# Computed edits to a nanobody against an EthD family reductase

The target is an EthD family reductase from Arcobacter arenosus; the chain shown may be one domain of it. The binder is a nanobody, numbered sequentially along its chain rather than by an antibody scheme.

Target sequence: MVRVSILYPNGEDIKFDMDYYLDTHIPMAGELIGDVLKGSNIDYGLANAIPGQEIPYVVMTHLTFESVEAFQEAFTPHADKIMNDLPNFTNSNPIIQISKVKI

Starting design: EVQLVESGGGLVQAGGSLRLSCAASGRTDDIYSIGWFRQAPGKERTFVARIMLILGITYYADSVKGRFTISRDNAKNTVYLQMNSLKPEDTAIYYCAAKLLFSKTEEYDYWGQGTQVTVSS

Predicted starting complex, target first:
């Protein structure tokens, strides 16, 4: 199992339309990727663990796949459609990390 | 603004190899994709290869699959096109182009000046 983490950095001028993300973007991406996606979690930033510090990410999305290859095969045909939708909900340039799930 | 500079073109015999470089400077943080295009004399510019920088996903024209490899040097804002098994029909001016993540156009936003590749038989 691998986890694809899409991390949207926070910042003074950062905007994120969570309603569009949840109601339009995520359903569109999920339909295109299909059953290869094994799990998803979406988090809206609440607080920095260090008091007085700004949150580093406004939104974090975590997607689970059986393998890196499964993710790449499912995402690659739709990458342009999914990524070109980003301006409709955010101006944050996401950081994407693929991790091995340990538990 | 983004500036793109191609290098690595030249004359090579059929079956040979060349490596093109595309160096990006300026506001590079917003670049979504860098691609290579080519234009033979009297022909329209055609797609060769591109890399989606955020995920490293690569796309190739059918005519170059298995022979050309696009890659990125993360440290230098540089994208490479490794061209192997070159054929005379690969002769063209090769341009690199960048598309910004938040651009609403389908066109590439910035273009380099081009580098000549000539493959002799």
């Amino acid at each position: 199992m691998v986890r694809v983490s899409i991390l949207y950095p926070n910042g003074e001028d950062i905007k994120f339309d969570m309603d569009y993300y949840l109601d339009t973007h995520i359903p569109m991406a999920g339909e295109l990727i299909g059953d290869v996606l094994k799990g998803s979690n979406i988090d809206y930033g609440l607080a920095n663990a260090i008091p007085g510090q700004e949150i580093p990410y406004v939104v974090m999305t975590h997607l689970t796949f059986e393998s890196v290859e499964a993710f790449q095969e499912a995402f690659t045909p739709h990458a342009d459609k999914i990524m070109n939708d980003l301006p409709n909900f955010t101006n944050s340039n996401p950081i994407i990390q693929i991790s091995k799930v340990k538990i | 603004e983004v500036q793109l500079v191609e290098s690595g073109g030249g004359l090579v015999q059929a079956g040979g190899s060349l490596r093109l470089s595309c160096a990006a400077s300026g506001r590079t943080d917003d670049i979504y994709s860098i691609g290579w295009f080519r234009q033979a004399p009297g022909k329209e510019r055609t797609f060769v290869a591109r890399i989606m920088l955020i995920l490293g996903i690569t796309y190739y024209a059918d005519s170059v699959k298995g022979r050309f490899t696009i890659s990125r040097d993360n440290a230098k804002n540089t994208v490479y096109l490794q061209m192997n098994s070159l054929k005379p029909e690969d002769t063209a001016i090769y341009y690199c182009a960048a598309k910004l993540l938040f651009s609403k156009t389908e066109e590439y936003d910035y273009w380099g000046q081009g580098t000549q590749v000539t493959v002799s038989s």

The starting design is modelled against the target's helices around Phe71–Asn84, the adjoining loop at Leu86–Pro94 and the strand residue Ile96. In CDR1, Tyr32 hydrogen-bonds to the target's Asp80 and rests on Met83, while the backbone of Asp29 hydrogen-bonds to Asn93. In CDR2, Arg50 forms a salt bridge with Asp80, and Met52, Ile54, Leu55, Ile57 and Tyr59 line a mostly nonpolar patch that includes Phe75, Ala79 and Ile96. In CDR3, Leu101 and Phe102 cover Leu86, Pro87 and the loop from Asn91 to Asn93. Every structure and every effect reported here is computed by a prediction model; nothing was measured, and whether any design binds is unknown.

1. The first design carries p.Asp29Thr + p.Ile54Leu, in CDR1 and CDR2. Predicted binding is essentially unchanged, and the starting design is kept. Thr29 keeps the backbone hydrogen bond to the target's Asn93, as a bond that does not use the side chain plausibly can. Leu54 holds Ile96 but gives up Met83 and Pro94, and Met52 loses Ala79, while Leu55 gains Phe71.

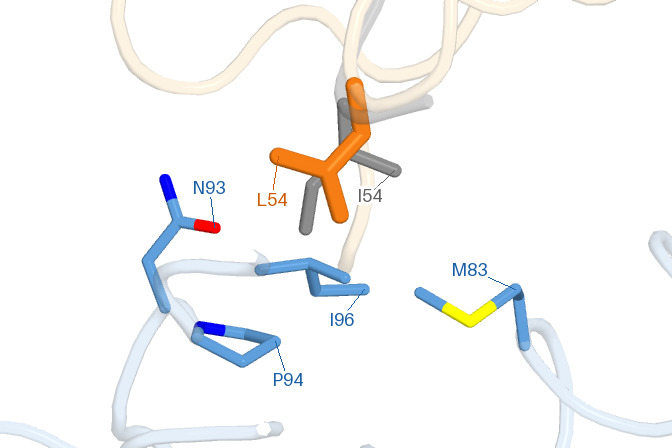
Close-up of p.Ile54Leu, with the old side chain in gray, the new one in orange and the target's Met83, Asn93, Pro94 and Ile96 in blue. In every panel, a dashed line is a polar contact in that particular model; a bond that most other predictions lack is treated as absent in the text.

2. The next design combines p.Arg50Ile in CDR2 with p.Leu101Val in CDR3. It is predicted to be strongly harmful and is not carried forward. Arg50 had paired with the target's Asp80, and Leu101 had rested on Leu86 and Asn93; the model places neither replacement reliably. A likely contributor is charge, since isoleucine cannot form a salt bridge with Asp80, but the share owed to valine is unresolved.

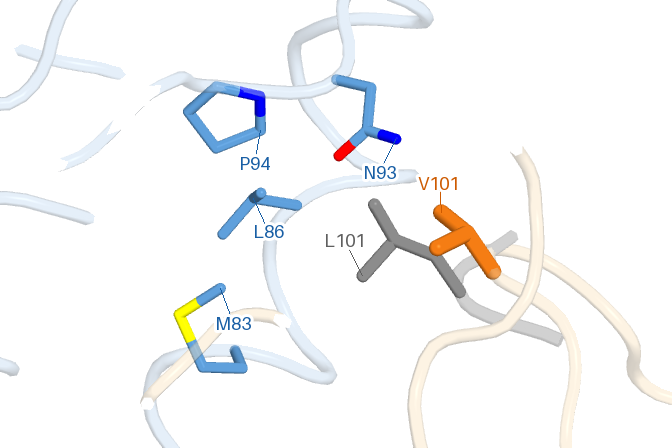
Close-up of p.Leu101Val, laid onto the earlier design's pose, with the target's Met83, Leu86, Asn93 and Pro94.

3. This design pairs p.Ile57Leu in CDR2 with p.Leu101Asp in CDR3. Predicted affinity falls steeply, so the starting design remains the best design so far. Ile57 had sat against the target's Phe75 and Thr76, and Leu101 against Leu86 and Asn93. No dependable arrangement is modelled for the new side chains. Aspartate probably suits the site poorly, because it brings a negative charge next to nonpolar Leu86; the effect of Leu57 cannot be separated.

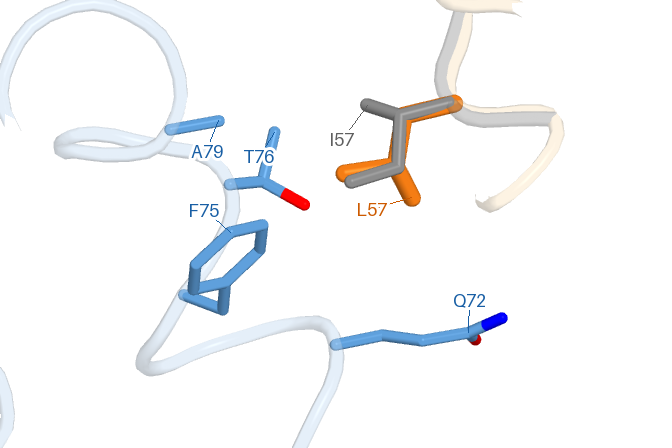
Close-up of p.Ile57Leu, laid onto the earlier design's pose, with the target's Gln72, Phe75, Thr76 and Ala79.

4. Here p.Leu55Phe in CDR2 joins p.Phe102Leu in CDR3. The pair is expected to enhance affinity, and this becomes the best design so far. Phe55 keeps the target's Phe75 and Ile96 and adds Phe71, perhaps because its side chain is larger. Leu102 keeps Pro87, Asn91, Ser92 and Asn93 and adds Leu86. Around them, Asp30 gains a hydrogen bond to Asn93, Leu101 reaches Pro94 and Lys104 reaches Pro87. In exchange, Asp29 loses its backbone bond to Asn93, and Ile54 is left with only light contact to Met83 and Ile96.

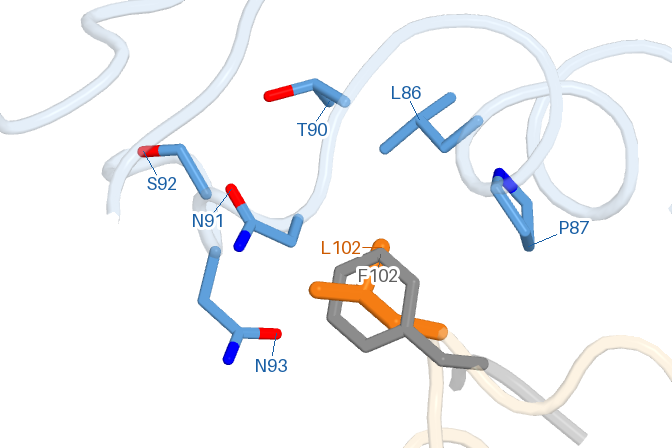
Close-up of p.Phe102Leu, with the target's Leu86, Pro87, Thr90, Asn91, Ser92 and Asn93.

5. Three edits come together: p.Tyr32Lys + p.Arg50Asn + p.Leu102His. The predicted effect is strongly negative, and the design is dropped. Tyr32 and Arg50 had both engaged the target's Asp80, Tyr32 also resting on Met83, while Leu102 had covered Leu86, Pro87 and the asparagine-rich loop. The new contacts are not resolved with confidence. Asparagine has no charge to match Asp80, which may be part of the loss, though the three edits cannot be told apart.

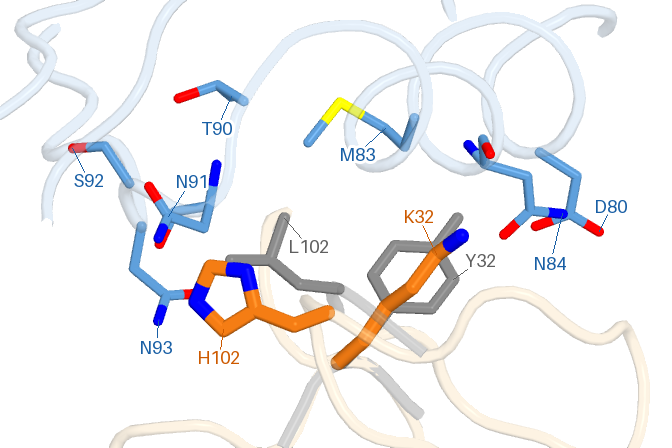
Close-up of p.Leu102His and p.Tyr32Lys, laid onto the earlier design's pose, with the target's Asp80, Met83, Asn84, Thr90, Asn91, Ser92 and Asn93.

6. The following design holds p.Ile57Leu + p.Leu102Asn. Predicted binding is greatly reduced, and the best design so far stands. Before the edits, Ile57 lies on the target's Phe75 and Thr76, and Leu102 on Leu86, Pro87 and residues Asn91 to Asn93. Afterwards neither position has a trustworthy modelled contact. Asparagine is polar where leucine had met Leu86 and Pro87, a plausible cost, but Leu57 may contribute too.

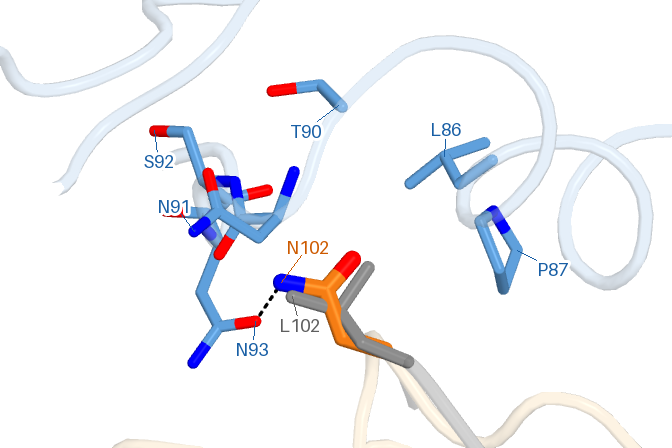
Close-up of p.Leu102Asn, with the target's Leu86, Pro87, Thr90, Asn91, Ser92 and Asn93.

7. This design changes p.Tyr32Asn + p.Ile54Val + p.Phe55Val. It is predicted to be very harmful and is set aside. Tyr32 had bonded to the target's Asp80 and rested on Met83; Phe55 had spanned Phe71, Phe75 and Ile96; Ile54 had only grazed Met83 and Ile96. The model gives no reliable replacement for any of these contacts. Each new side chain is smaller, so lost coverage is a reasonable inference, without showing which edit matters most.

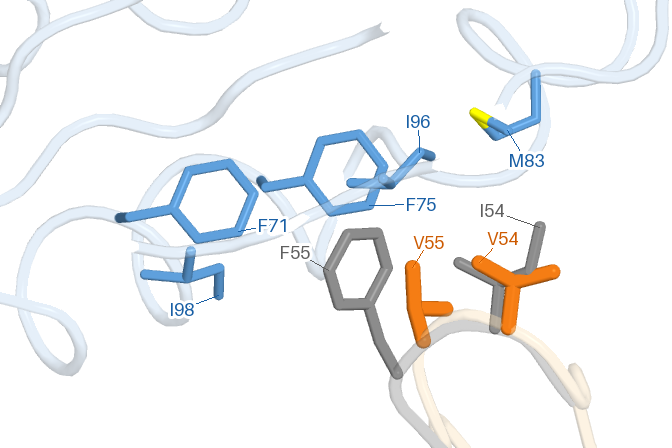
Close-up of p.Phe55Val and p.Ile54Val, laid onto the earlier design's pose, with the target's Phe71, Phe75, Met83, Ile96 and Ile98.

8. Two edits, p.Tyr32Phe + p.Phe55Leu, make up this design. Predicted affinity drops markedly, and neither is retained. Phenylalanine preserves the aromatic ring at position 32 but lacks the hydroxyl, so it cannot keep the side-chain hydrogen bond to the target's Asp80; that may account for some of the fall. Leu55 replaces a ring that had touched Phe71, Phe75 and Ile96, and its new placement is uncertain.

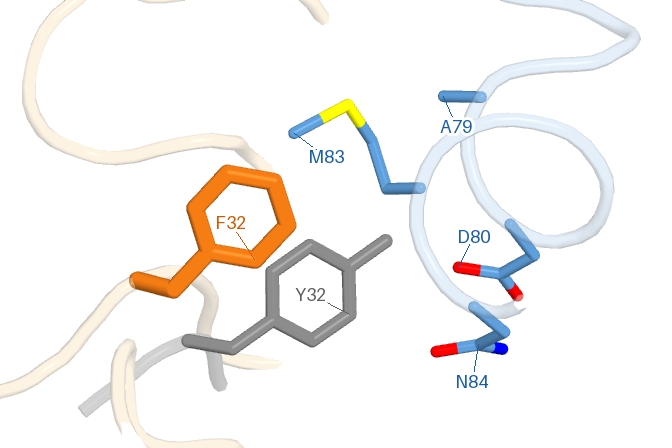
Close-up of p.Tyr32Phe, with the target's Ala79, Asp80, Met83 and Asn84.

9. Within CDR2, p.Met52Ile is combined with p.Ile54Leu. The result is predicted to be helpful, and both edits enter the best design so far. Leu54 now rests firmly on the target's Phe75, Met83 and Ile96, where Ile54 had made only light contact. Ile52 merely grazes Ala79 and Asp80, in place of Met52's closer contact with Ala79. Tyr32 adds a hydrogen bond to the backbone of Ala79, and Phe55 trades Ile96 for Ile98. The fuller nonpolar contact at position 54 is a likely source of the gain, though not an isolated one.

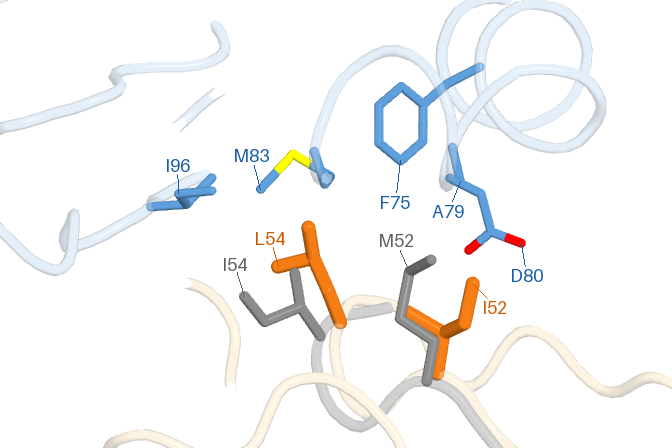
Close-up of p.Ile54Leu and p.Met52Ile, with the target's Phe75, Ala79, Asp80, Met83 and Ile96.

10. The next design has p.Tyr32Trp + p.Ile52Thr + p.Ile57Pro. Predicted binding is severely reduced, and the best design so far is unchanged. Tyr32 had bonded to the target's Asp80 and to the backbone of Ala79 and Asp80, also resting on Met83; Ile57 had covered Phe75 and Thr76, and Ile52 had touched only lightly. None of the new residues is placed with confidence. Tryptophan is aromatic but bulkier and without a hydroxyl, which may disturb this polar spot; the other edits remain possible causes.

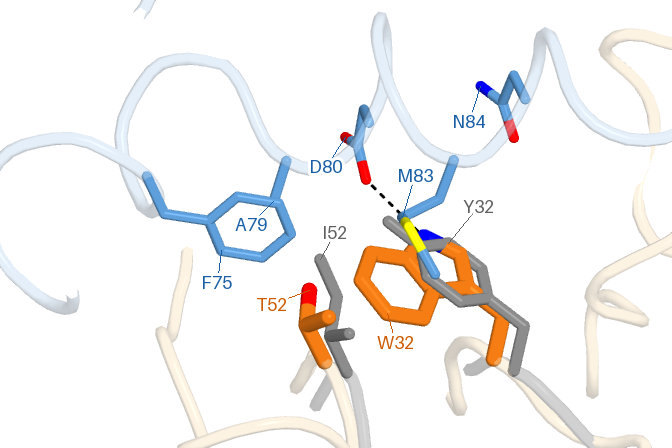
Close-up of p.Tyr32Trp and p.Ile52Thr, with the target's Phe75, Ala79, Asp80, Met83 and Asn84.

11. Now p.Ile52Arg is tested with p.Phe55Val. The pair is expected to reduce affinity substantially and goes no further. Ile52 had lain lightly near the target's Ala79 and Asp80, and Phe55 had covered Phe71, Phe75 and Ile98. The replacements have no reliably modelled contacts. Valine is much smaller than phenylalanine, so weaker coverage of the nonpolar patch is a fair inference, while the part played by Arg52 is unclear.

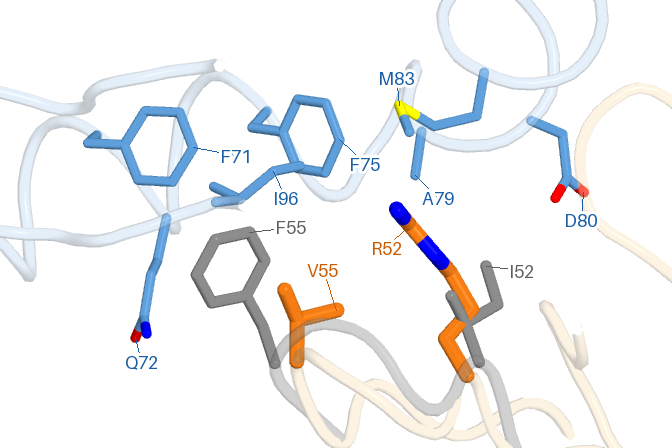
Close-up of p.Phe55Val and p.Ile52Arg, laid onto the earlier design's pose, with the target's Phe71, Gln72, Phe75, Ala79, Asp80, Met83 and Ile96.

12. This design contains p.Phe55Tyr + p.Leu102Pro. The predicted effect is negative and large, so the edits are discarded. Phe55 had rested on the target's Phe71, Phe75 and Ile98, and Leu102 on Leu86, Asn91, Ser92 and Asn93. With neither new side chain dependably placed, the cause stays open; tyrosine does add a polar hydroxyl within a nonpolar patch, and proline restricts the CDR3 backbone.

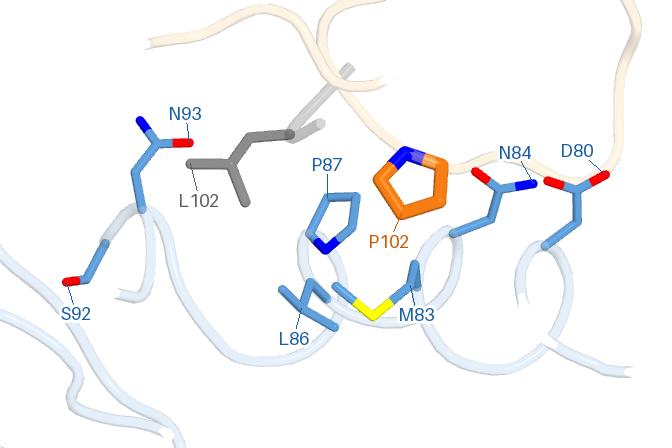
Close-up of p.Leu102Pro, laid onto the earlier design's pose, with the target's Asp80, Met83, Asn84, Leu86, Pro87, Ser92 and Asn93.

13. In this design p.Asp30Thr in CDR1 accompanies p.Phe55Leu in CDR2. Predicted affinity rises, and the pair is carried forward. Thr30 only skims the target's Asn93, where Asp30 had made a hydrogen bond. Leu55 keeps Phe71 and Phe75 and exchanges Ile98 for Gln72, while Ile57 loses Phe75. Leucine remains nonpolar, which fits its continued hold on the two phenylalanines, but the contacts alone do not explain the improvement.

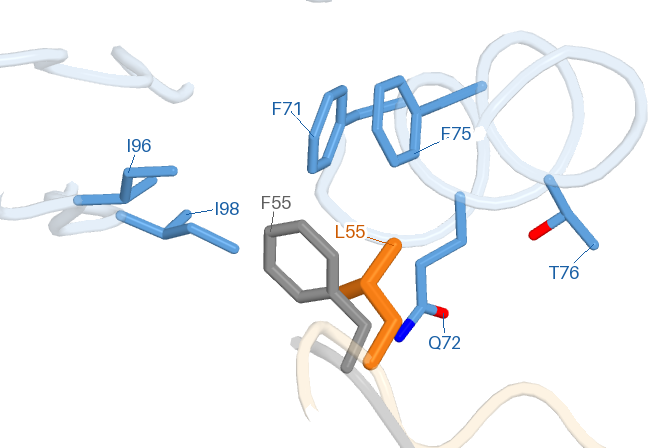
Close-up of p.Phe55Leu, with the target's Phe71, Gln72, Phe75, Thr76, Ile96 and Ile98.

14. The edits here are p.Thr30Tyr in CDR1 and p.Ser103Phe in CDR3. They are predicted to be markedly harmful, and the best design so far is retained. Tyr30 rests more fully on the target's Asn93 than Thr30 did, and Asp29 regains its backbone bond to the same residue. Phe103 touches Pro87 only slightly, as Ser103 had, and Leu102 loses Leu86. That lost nonpolar contact may matter, but the contacts do not account for so large a fall.

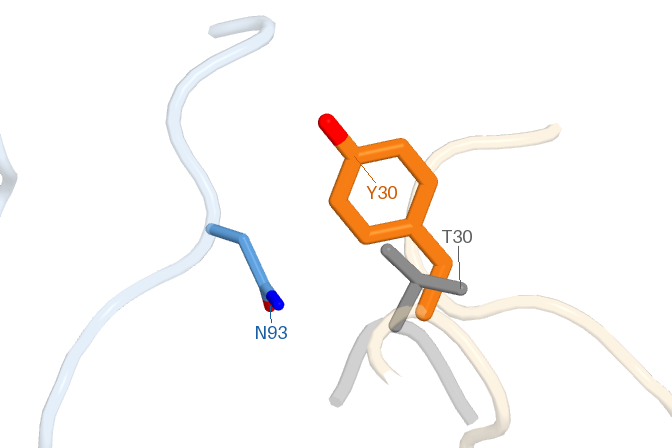
Close-up of p.Thr30Tyr, with the target's Asn93.

15. Next, p.Tyr32Phe is joined by p.Leu55Ala. Predicted binding is heavily reduced, and neither edit is kept. Tyr32 had bonded to the target's Asp80 side chain and to the backbone of Ala79 and Asp80; Leu55 had covered Phe71, Gln72 and Phe75. The modelled positions of Phe32 and Ala55 are unreliable. Losing the tyrosine hydroxyl removes the means for those side-chain bonds, a probable cost, and alanine offers much less nonpolar surface.

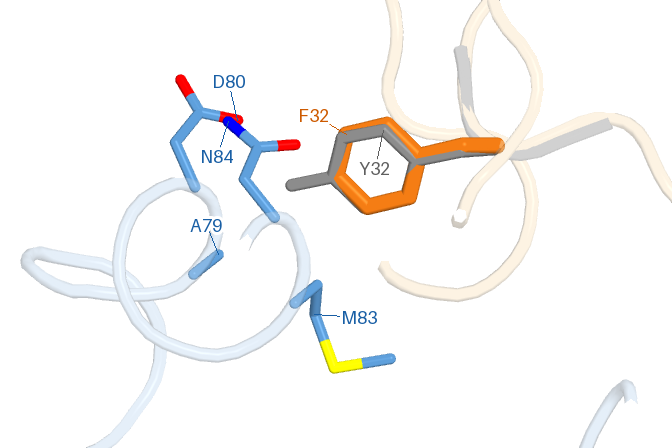
Close-up of p.Tyr32Phe, laid onto the earlier design's pose, with the target's Ala79, Asp80, Met83 and Asn84.

16. The design with p.Tyr32Asp + p.Ile57Tyr follows. A steep loss of affinity is predicted, and the edits are left out. Tyr32 had held Asp80, the backbone beside it and Met83 on the target, and Ile57 had rested on Thr76. No new contact is modelled with confidence. Asp32 would bring a negative charge toward the target's negative Asp80, so repulsion is a plausible factor; the effect of the larger Tyr57 is not separable.

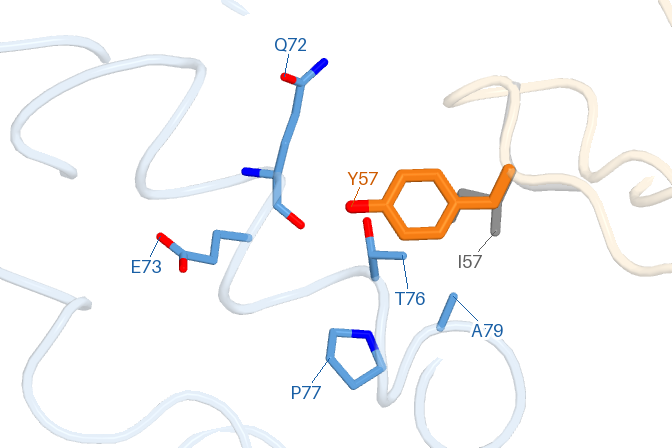
Close-up of p.Ile57Tyr, laid onto the earlier design's pose, with the target's Gln72, Glu73, Thr76, Pro77 and Ala79.

17. Three edits are made at once: p.Thr28Ile + p.Leu54Ile + p.Leu101Thr. Together they are predicted to be helpful and define a new best design so far. Position 28 has no steady target contact before or after. Ile54 keeps the target's Phe75, Met83 and Ile96. Thr101 exchanges leucine's closer contact with Met83, Leu86 and Pro94 for light touches that also take in Pro87 and Asn93. Thr30 now rests on Asn93 and Ile57 regains Phe75, while Leu55 loses Phe75. These mixed changes do not show which edit brings the gain.

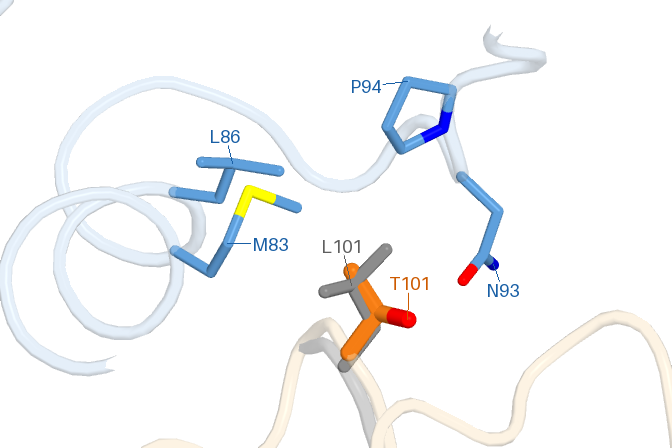
Close-up of p.Leu101Thr, with the target's Met83, Leu86, Asn93 and Pro94.

18. This design combines p.Leu55Pro + p.Lys99Ile + p.Lys104Arg. It is expected to reduce affinity greatly, and the best design so far stays in place. Leu55 had rested on the target's Phe71 and Gln72, Lys99 had hydrogen-bonded to Asn84, and Lys104 had lain against Pro87. None of the new side chains is reliably placed. Isoleucine cannot replace the side-chain hydrogen bond of Lys99, a likely part of the loss; Arg104 at least preserves the positive charge.

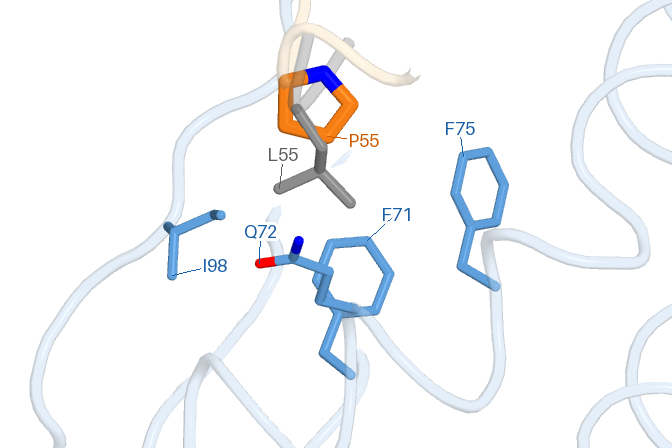
Close-up of p.Leu55Pro, laid onto the earlier design's pose, with the target's Phe71, Gln72, Phe75 and Ile98.

The overall best is the design from paragraph 17, with a predicted affinity far above that of the start. It differs from the start by p.Thr28Ile + p.Asp30Thr + p.Met52Ile + p.Leu101Thr + p.Phe102Leu; positions 54 and 55 have returned to their original residues.

Overall best design: EVQLVESGGGLVQAGGSLRLSCAASGRIDTIYSIGWFRQAPGKERTFVARIILILGITYYADSVKGRFTISRDNAKNTVYLQMNSLKPEDTAIYYCAAKLTLSKTEEYDYWGQGTQVTVSS

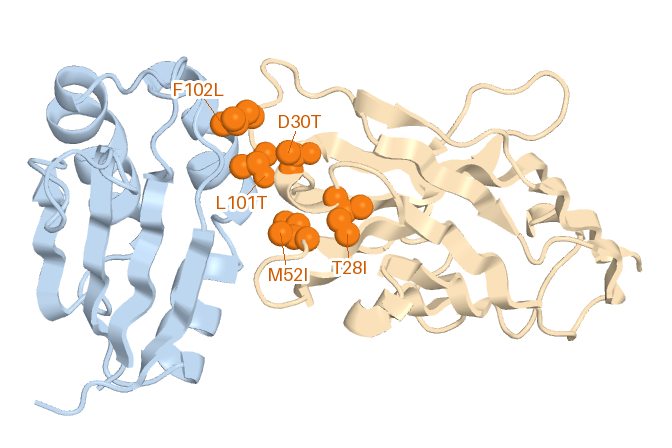
The whole final complex, with the target in pale blue, the binder in pale orange and the side chains that differ from the start as orange spheres.

**What this target wants from a binder**

The predictions favor a polar anchor at the target's Asp80 flanked by nonpolar contacts. Tyr32 and Arg50 supply that anchor, and every design that replaces either is predicted to do much worse. Other edits were always present, so the evidence is suggestive; still, phenylalanine's poor showing at position 32 in two settings hints that the tyrosine hydroxyl matters as well as the ring.

In CDR2, position 54 accepts either isoleucine or leucine against Phe75, Met83 and Ile96. Position 55 suits leucine or phenylalanine against Phe71, while valine, alanine, tyrosine and proline appear only in designs with large predicted losses. Ile57 is best kept, since leucine, proline and tyrosine all coincide with such losses, though never alone. Ile52 is favored over threonine or arginine, with the same caution.

In CDR3, Leu102 suits the mixed surface of Leu86 and the Asn91–Asn93 loop better than histidine, asparagine or proline appear to. Position 101 tolerates threonine, whereas aspartate looks unwise. Lys99 and Lys104 are sensible to retain for Asn84 and Pro87, on the evidence of a single combined design. In CDR1, Thr30 is preferable to tyrosine on present evidence. What to avoid, then, is removing the partners of Asp80, adding negative charge near it, or putting small or polar side chains over the nonpolar patch.